# An antibody Fv against the cysteine-rich CPCC protein

A phenylalanine on one of the target's strands marked the site, with a glycine-rich loop, short helices and several glutamates making up much of the rest. The target was the bacterial cysteine-rich CPCC protein, and the binder was an antibody Fv. All structures and binding effects described here were computed, and none was measured.

Target: MIKDRIACPCCGFLTLESYGHFDLCEVCFWEDDLLQRVQPDYGGGANVPCLNEARENFRAFGACEREALECVRPPIPEEKGFA

Starting design: VH: QVQLTESGPGLVAPSQSLSITCTVSGFPLKFNIMHWVRQPPGKGLEWLVVINHDDSAGYNSALKSRLSISKDNSKSQVFLKMNSLQTDDTAMYYCARLSKNTYWGQGTTLTVSS VL: DIELTQSPATLSVTPGDSVSLSCRASQSVSSELHWYQQKSHESPRLLIKYRKIRASGIPSRFSGSGSGTDFTLSINSVETEDFGMYFCQQSYKGYATFGGGTKLEIK

The predicted pose of the binder on its target:
Amino acid sequence: MIKDRIACPCCGFLTLESYGHFDLCEVCFWEDDLLQRVQPDYGGGANVPCLNEARENFRAFGACEREALECVRPPIPEEKGFA
Amino acid sequence: QVQLTESGPGLVAPSQSLSITCTVSGFPLKFNIMHWVRQPPGKGLEWLVVINHDDSAGYNSALKSRLSISKDNSKSQVFLKMNSLQTDDTAMYYCARLSKNTYWGQGTTLTVSS
Amino acid sequence: DIELTQSPATLSVTPGDSVSLSCRASQSVSSELHWYQQKSHESPRLLIKYRKIRASGIPSRFSGSGSGTDFTLSINSVETEDFGMYFCQQSYKGYATFGGGTKLEIK
């Protein structure tokens, strides 16, 4: 059985196995903090920026925060979603 | 500001059980993941257990049969229990939140001795 | 469980020397390798997160590199406050395994 990936709350690519386990998205470097996902304006969780700010950052420069710029990577084909 | 404070019995006899508490302030425990880590005197850090937001847990496989973890979100407390203590369980015990923003407690010392 | 092996066990150096500490994982931990400093009677202090991101307040003489299974902490021009223990820690899949440590001591 092939295990399906789910979308990172920050970048939307299919990089996570499940929510709420502090898994790292390798594409945008968002750490999946349940509090920050359910309260998208909550800053200072596992991630310094809140989720709303991290989403804006990803759109602007390709990472959830600037300190992660040298660590991120492009999504691989399996991580890309279809709409 | 975030604070993690461990409290425990200090001295316990061999074969007895350890019960230690981590009290959390500065963030809601309910949505968070907490770890316990110990350090025997003069030795390295040994990860023990994690408790997830939904109370599911992951254990150090070598210690799994002796460990249990729980929490009370309304009191912001995490509880570690360890059974069948021996003298080599003597260590500093830390609770920690290990993420991109990392917090450690100051630790509580457990001595296992007659 | 993933094992982390640190080498060497001890480094004896003079202030001003540059050093590298090694951490090897028994299987890939991707980028989820972190470095801690610990001085006597203190809680561990995070130095480097996710292989190469310096934690807040950490001087630029500390840097990290590597990926997958092989990781390095570098200290450029060791200062007297740098002596102590160094631990690597992985967080892959929610676990928190630590290496056995490297002691950095004055020669």

Numbering runs sequentially along each chain. Binder residues carry VH or VL, and all others, including that phenylalanine, Phe22, belong to the target. Each mutant was built on the working design, the best one so far, and compared with it.

## The strands and the glycine-rich loop

With VH Asn101Asp in CDR-H3 and VL Tyr50Arg in CDR-L2, predicted affinity was far lower than that of the starting design. VH Asn101 had hydrogen-bonded to the backbone of Gly45 and Ala46, while VL Tyr50 had rested against Leu24 and Phe29 and hydrogen-bonded to Glu31. The mutant could not be placed reliably on the target, so its contacts offered no explanation.

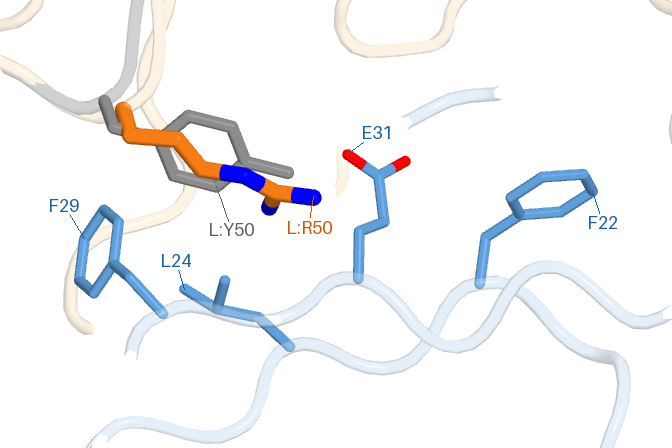
VL Tyr50Arg near Phe22, Leu24, Phe29 and Glu31, with the old side chain gray, the new one orange and target residues blue. Each close-up shows one of several predicted models, with close polar atoms joined by dashes; a bond that most other predictions lack is treated as absent in the text.

VH Asn32Tyr in CDR-H1, together with VL Tyr50Arg, yielded a binder predicted to grip the target much less firmly. VH Asn32 had only grazed Phe22, whereas the tyrosine lay against Phe22, Asp33, Leu35 and Gly45 and hydrogen-bonded to Asp33. The arginine formed a salt bridge with Glu26 but left Phe29 and Glu31. Nearby VH residues lost Gly20 and His21, so the new contacts may have come at the expense of the overall fit.

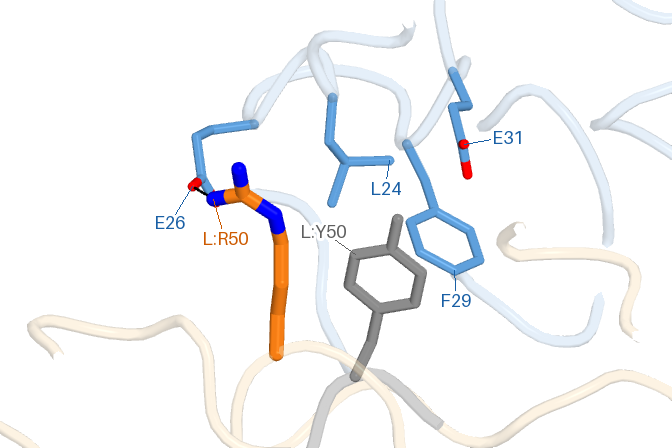
VL Tyr50Arg among Leu24, Glu26, Phe29 and Glu31.

If tested, VH Ile33Val in CDR-H1 with VH Asn101Phe would be expected to finish far behind the working design. The shorter valine kept Phe22 but no longer reached His21. The phenylalanine lost both hydrogen bonds to the Gly45–Ala46 backbone and found no lasting replacement. A ring cannot stand in for an amide as a hydrogen-bond partner, which may have unsettled CDR-H3.

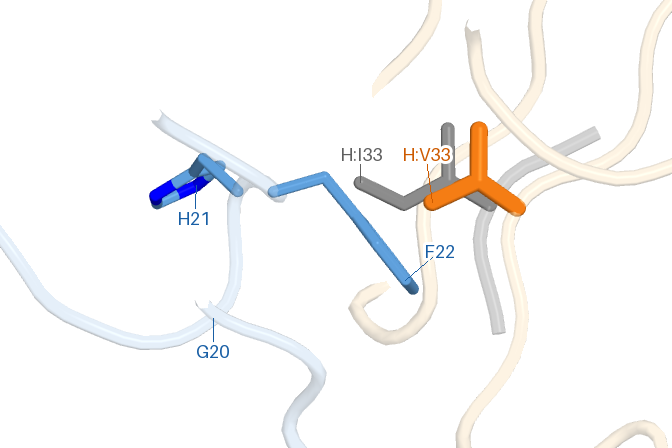
VH Ile33Val beside Gly20, His21 and Phe22.

## The helices and the loop backbone

For VH Pro28Glu with VH Phe31Tyr, both in CDR-H1, computed binding was lower. The proline had leaned on Leu35, a contact the glutamate gave up. The tyrosine kept Leu34 and Leu35 but lost Val38. A carboxylate seemed a poor match for this hydrophobic helix, though the two mutations were not separated.

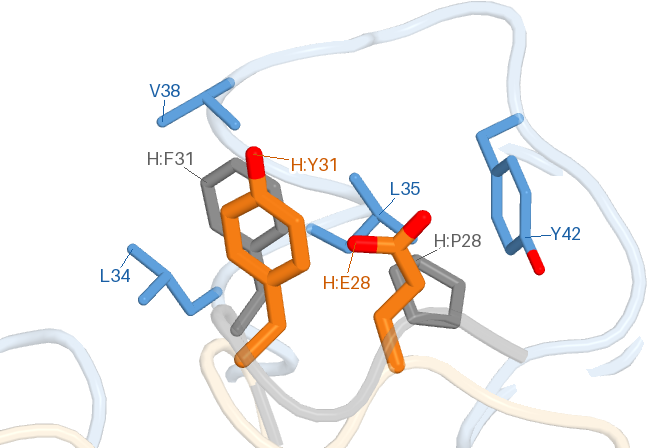
VH Pro28Glu and VH Phe31Tyr near Leu34, Leu35, Val38 and Tyr42.

The mutant combining VL Tyr50Arg and VL Lys52Arg in CDR-L2 appeared, in the prediction, to have much lower affinity. VL Arg50 kept Leu24 and Phe29 and made a salt bridge with Glu31. VL Arg52 held Cys71 but lost the lysine's packing and backbone hydrogen bond at Glu70, and VL Lys49 lost its salt bridge with Glu67. Despite the acidic surface, every mutant with VL Arg50 fared badly, hinting that a ring mattered more than charge, although arginine was never tried alone.

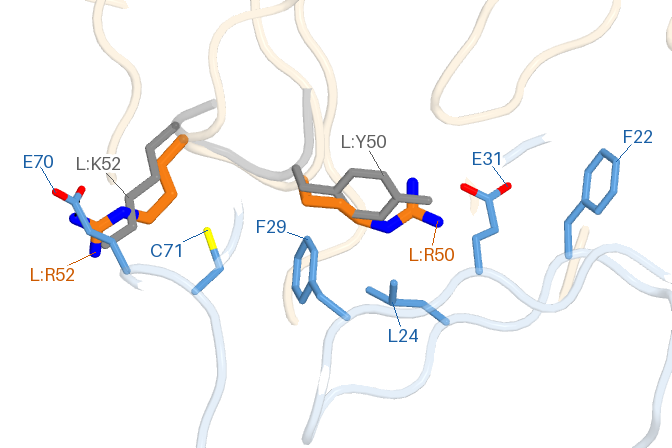
VL Tyr50Arg and VL Lys52Arg with Leu24, Phe29, Glu31, Glu70 and Cys71.

Pairing VH Asn101Asp with VL Arg51Gln in CDR-L2 gave a far weaker modelled grip. The aspartate only brushed Gly45 and Ala46, without the earlier hydrogen bonds. The glutamine lost the arginine's faint contact with Glu70 and Cys71. Aspartate lacks the amide's hydrogen-bond donor, and both mutations made the binder more negative against an acidic target, so either effect could have contributed.

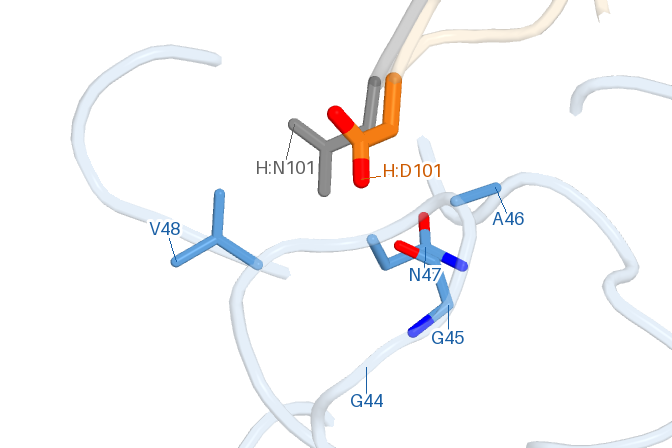
VH Asn101Asp beside the loop from Gly44 to Val48.

In a binding test, VH Asn32Phe with VH Arg97Leu in CDR-H3 would be expected to trail by a wide margin. The phenylalanine settled against Phe22 and Leu35, but the leucine could not reproduce the arginine's hydrogen bond to the Gly45 backbone. As with tyrosine, a ring at VH position 32 coincided with VH Ile33 losing His21, which suggested crowding.

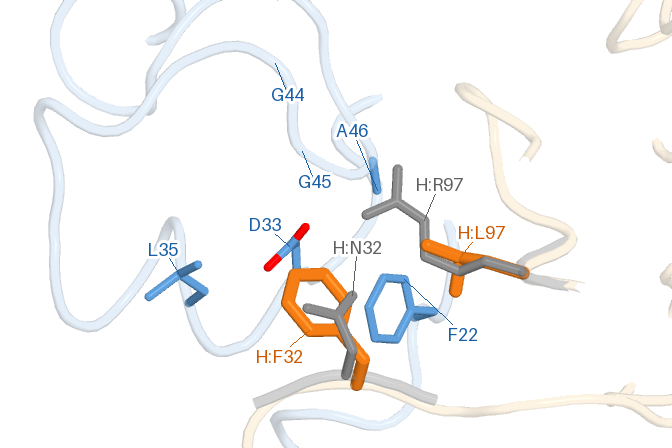
VH Asn32Phe and VH Arg97Leu near Phe22, Asp33, Leu35 and Gly45.

For VH Phe31Pro with VH Asn32Lys, predicted binding dropped sharply. The proline gave up Leu34, Leu35 and Val38, and the lysine merely grazed Tyr42. The binder shifted on the target, losing further contacts with Leu35 and His21. Removing the ring and constraining the backbone may have taken away the footing of CDR-H1.

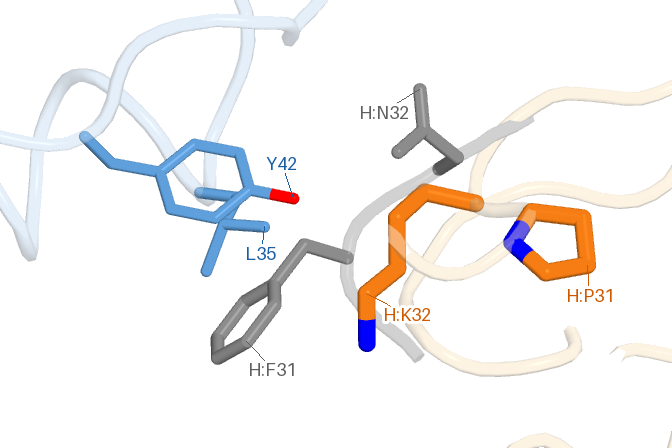
VH Phe31Pro and VH Asn32Lys near Leu35 and Tyr42, with the old binder laid onto the new pose.

## Around CDR-H3

With VH His53Phe in CDR-H2 and VH Asn101Gln, predicted affinity was higher, and this mutant became the working design. The phenylalanine gave up the histidine's hydrogen bond to the Gly20 backbone but still lay against Gly20 and Leu34. The glutamine preserved both hydrogen bonds to the Gly45–Ala46 backbone and also reached Val48. A longer amide and a more hydrophobic ring were both plausible contributors.

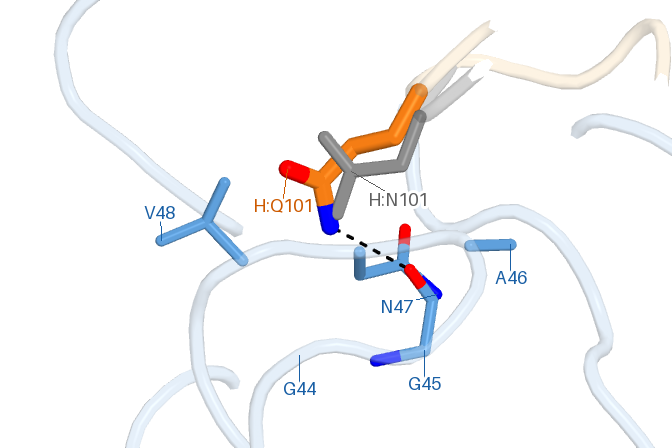
VH Asn101Gln along Gly44, Gly45, Ala46, Asn47 and Val48.

VH Pro28His with VH Ser99Glu in CDR-H3 produced a binder predicted to hold on far less firmly. The histidine retained Leu35. The serine had lightly touched Phe22, Glu31 and Ala46, whereas the glutamate pressed against Phe22 and Glu31, bringing two negative charges together. VH Arg97 also lost its bond to Gly45. Repulsion was the likeliest explanation.

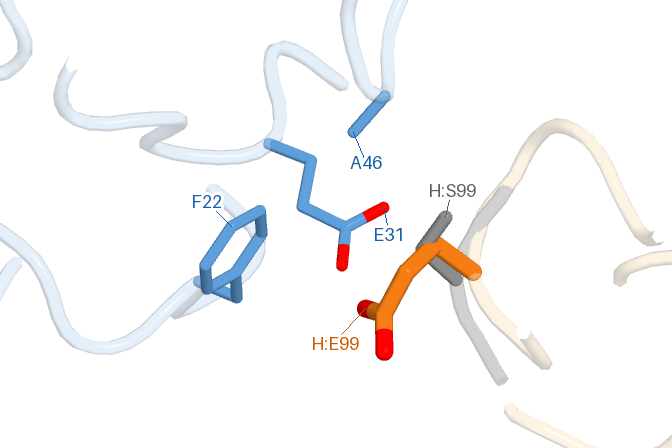
VH Ser99Glu among Phe22, Glu31 and Ala46.

Put to the test, VH Ser99Thr with VL Ile53Met in CDR-L2 would be expected to come out ahead, and both mutations were carried forward. Threonine, one methyl larger than serine, made firmer contact with Phe22 and Ala46. Methionine kept the isoleucine's Phe29, Glu67 and Cys71 and added Glu65 and Ala68. Elsewhere, VL Glu32 no longer sat close to the like-charged Glu26. Better filling of space probably helped, though neither mutation could be credited alone.

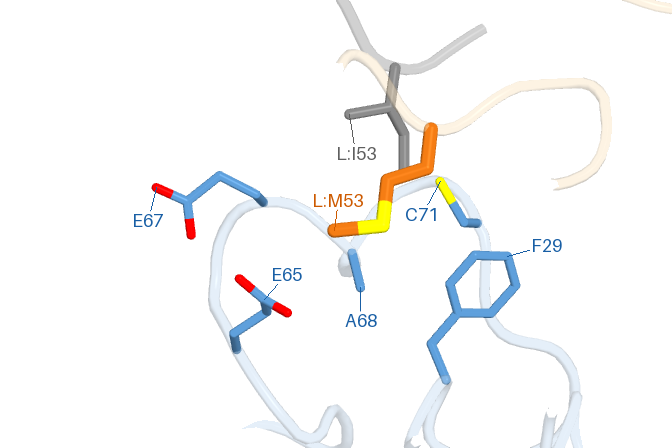
VL Ile53Met with Phe29, Glu65, Glu67, Ala68 and Cys71.

## The VH side of the site

For VH Phe27Ile with VH Asn32Leu, both in CDR-H1, modelled binding was lower. The isoleucine engaged Leu35 and Tyr42, where the phenylalanine had only skimmed Tyr42, while the leucine made no persistent contact. VH Pro28 lost Leu35, and VH Arg97 traded its Gly45 hydrogen bond for a salt bridge with Asp33. These sparsely contacting positions may have served to hold their neighbours in place.

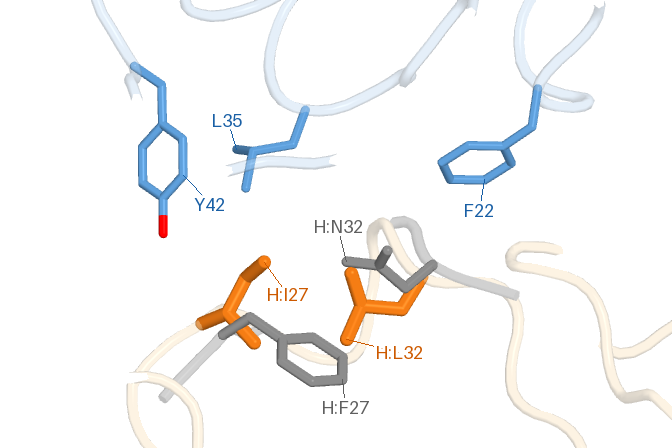
VH Phe27Ile and VH Asn32Leu near Phe22, Leu35 and Tyr42.

The mutant carrying VH Phe53Ala and VH Gln101Leu had, by prediction, far lower affinity. Alanine retained only a trace of contact with Leu34, where the ring had covered Gly20, His21 and Leu34. Leucine lost the hydrogen bonds to Gly45 and Ala46 along with the packing against Ala46 and Val48. The binder moved, probably because two supports had gone at once.

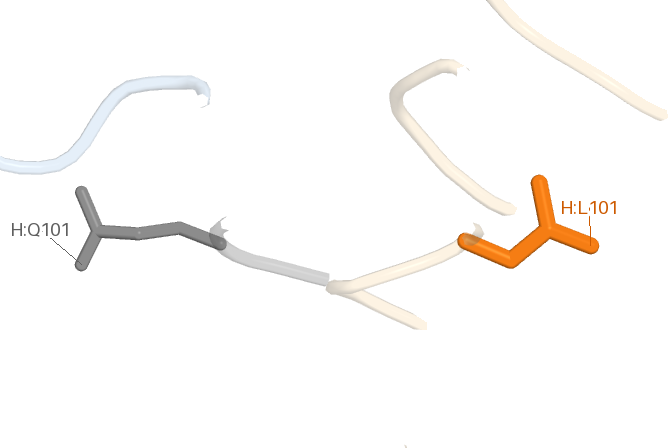
VH Gln101Leu with the old binder laid onto the new pose and no target residue near enough to draw.

VH Phe27Leu with VH Arg97Gly resulted in a looser predicted grip. The leucine lost the marginal Tyr42 contact, and glycine had no side chain to offer the Gly45 backbone. VH Gln101 also lost its packing against Ala46. This fitted a role for the arginine in securing the glycine-rich loop, although it was again changed alongside another residue.

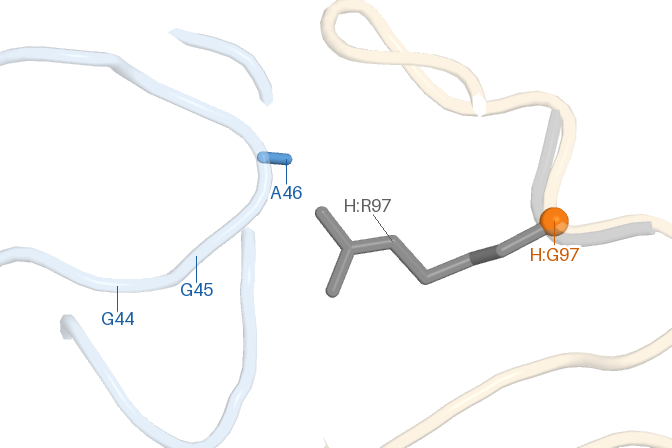
VH Arg97Gly near Gly44, Gly45 and Ala46.

## The hydrophobic patches

If measured, VH Phe31Tyr with VL Tyr50Phe would be expected to finish about level with the working design, which was retained. VH Tyr31 covered Leu34 and Leu35 as before. VL Phe50 lost the hydrogen bond to Glu31 but still lay against Leu24, Phe29 and Glu31. At both positions, the ring seemed to matter more than the hydroxyl.

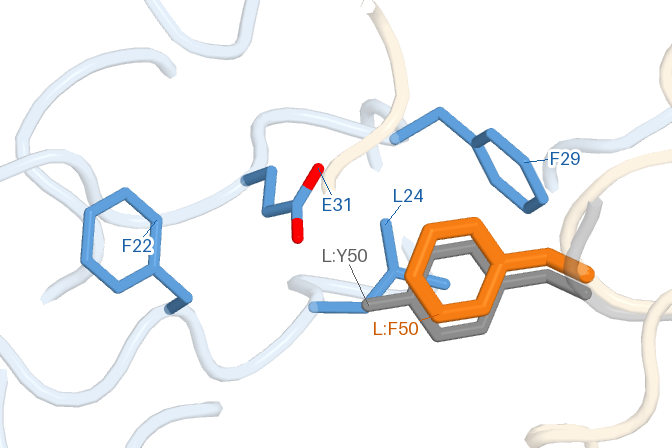
VL Tyr50Phe with Phe22, Leu24, Phe29 and Glu31.

For VH Asn32Thr with VH Ile33Trp, computed binding fell. The threonine skimmed Phe22 much as the asparagine had. The tryptophan kept Phe22 and reached His21, but VH Phe53 lost His21 in turn. The bulky indole may have displaced a useful contact rather than adding one.

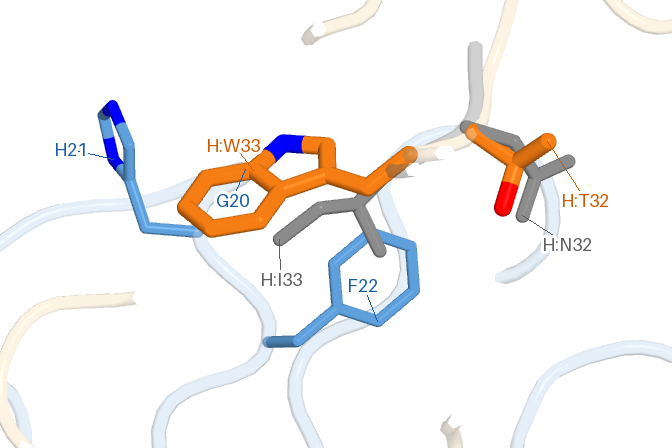
VH Asn32Thr and VH Ile33Trp beside Gly20, His21 and Phe22.

With VH Phe31Tyr and VH Ile33Leu, predicted affinity was about the same, and the working design stood. The tyrosine held Leu34 and Leu35 and reached Val38, while the leucine took over the isoleucine's contact with Phe22. Having now been tolerated twice, VH Tyr31 looked less likely than VH Glu28 to have caused their earlier joint loss.

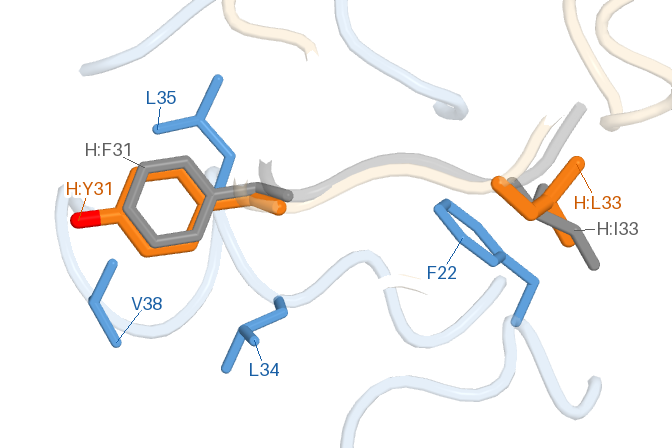
VH Phe31Tyr and VH Ile33Leu with Phe22, Leu34, Leu35 and Val38.

VH Phe31Ile with VH Ile33Leu gave a binder predicted to grip less firmly. The isoleucine still touched Leu34 and Leu35, and the leucine still touched Phe22, so lost contacts did not explain the drop. This mutant differed from the preceding one only at VH position 31, suggesting that a broad ring covered the helix better than a branched side chain.

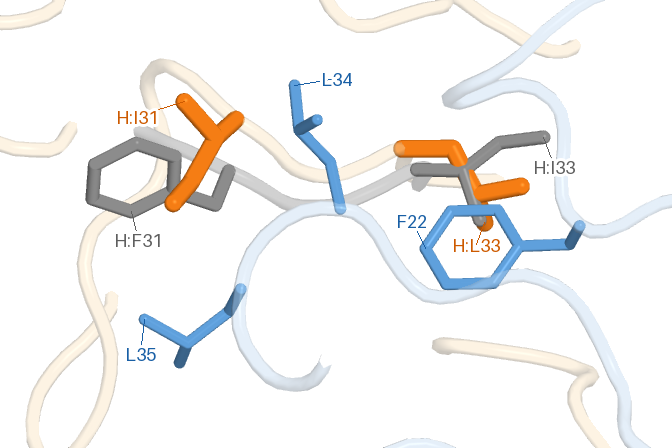
VH Phe31Ile and VH Ile33Leu with Phe22, Leu34 and Leu35.

## The complete interface

The best design overall carried VH His53Phe, VH Ser99Thr, VH Asn101Gln and VL Ile53Met. It was predicted to bind far better than the starting design, with a confidently modelled interface.

Final design: VH: QVQLTESGPGLVAPSQSLSITCTVSGFPLKFNIMHWVRQPPGKGLEWLVVINFDDSAGYNSALKSRLSISKDNSKSQVFLKMNSLQTDDTAMYYCARLTKQTYWGQGTTLTVSS VL: DIELTQSPATLSVTPGDSVSLSCRASQSVSSELHWYQQKSHESPRLLIKYRKMRASGIPSRFSGSGSGTDFTLSINSVETEDFGMYFCQQSYKGYATFGGGTKLEIK

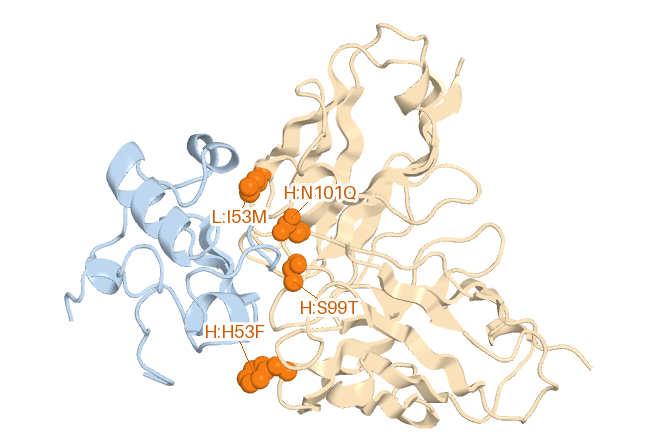
The final complex, with the target pale blue, the binder pale orange and the side chains that differ from the start as orange spheres.

The predictions favored a polar CDR-H3 flanked by hydrophobic contacts. VH Arg97 and an amide at VH position 101, glutamine in the best design, held the Gly45–Ala46 backbone. A small, neutral threonine at VH position 99 fitted against Phe22 and Ala46. VH Lys100, never mutated, bonded to Phe29, Glu31 and Asn47 and formed a salt bridge with Glu65.

Around this core, the predictions favored rings at VH position 31 for Leu34 and Leu35, at VH position 53 for Gly20, His21 and Leu34, and at VL position 50 for Leu24 and Phe29. VH Pro28 suited Leu35, isoleucine or leucine at VH position 33 suited Phe22, and methionine at VL position 53 spanned Phe29 and the Glu67–Cys71 helix.

Since mutations came in pairs, most individual blame remained inferred. With that caution, the predictions argued against acidic side chains at VH positions 28, 99 and 101, nonpolar replacements at VH positions 97 and 101, arginine at VL position 50, and disturbing VH Phe27 or VH Asn32, even when doing so added contacts.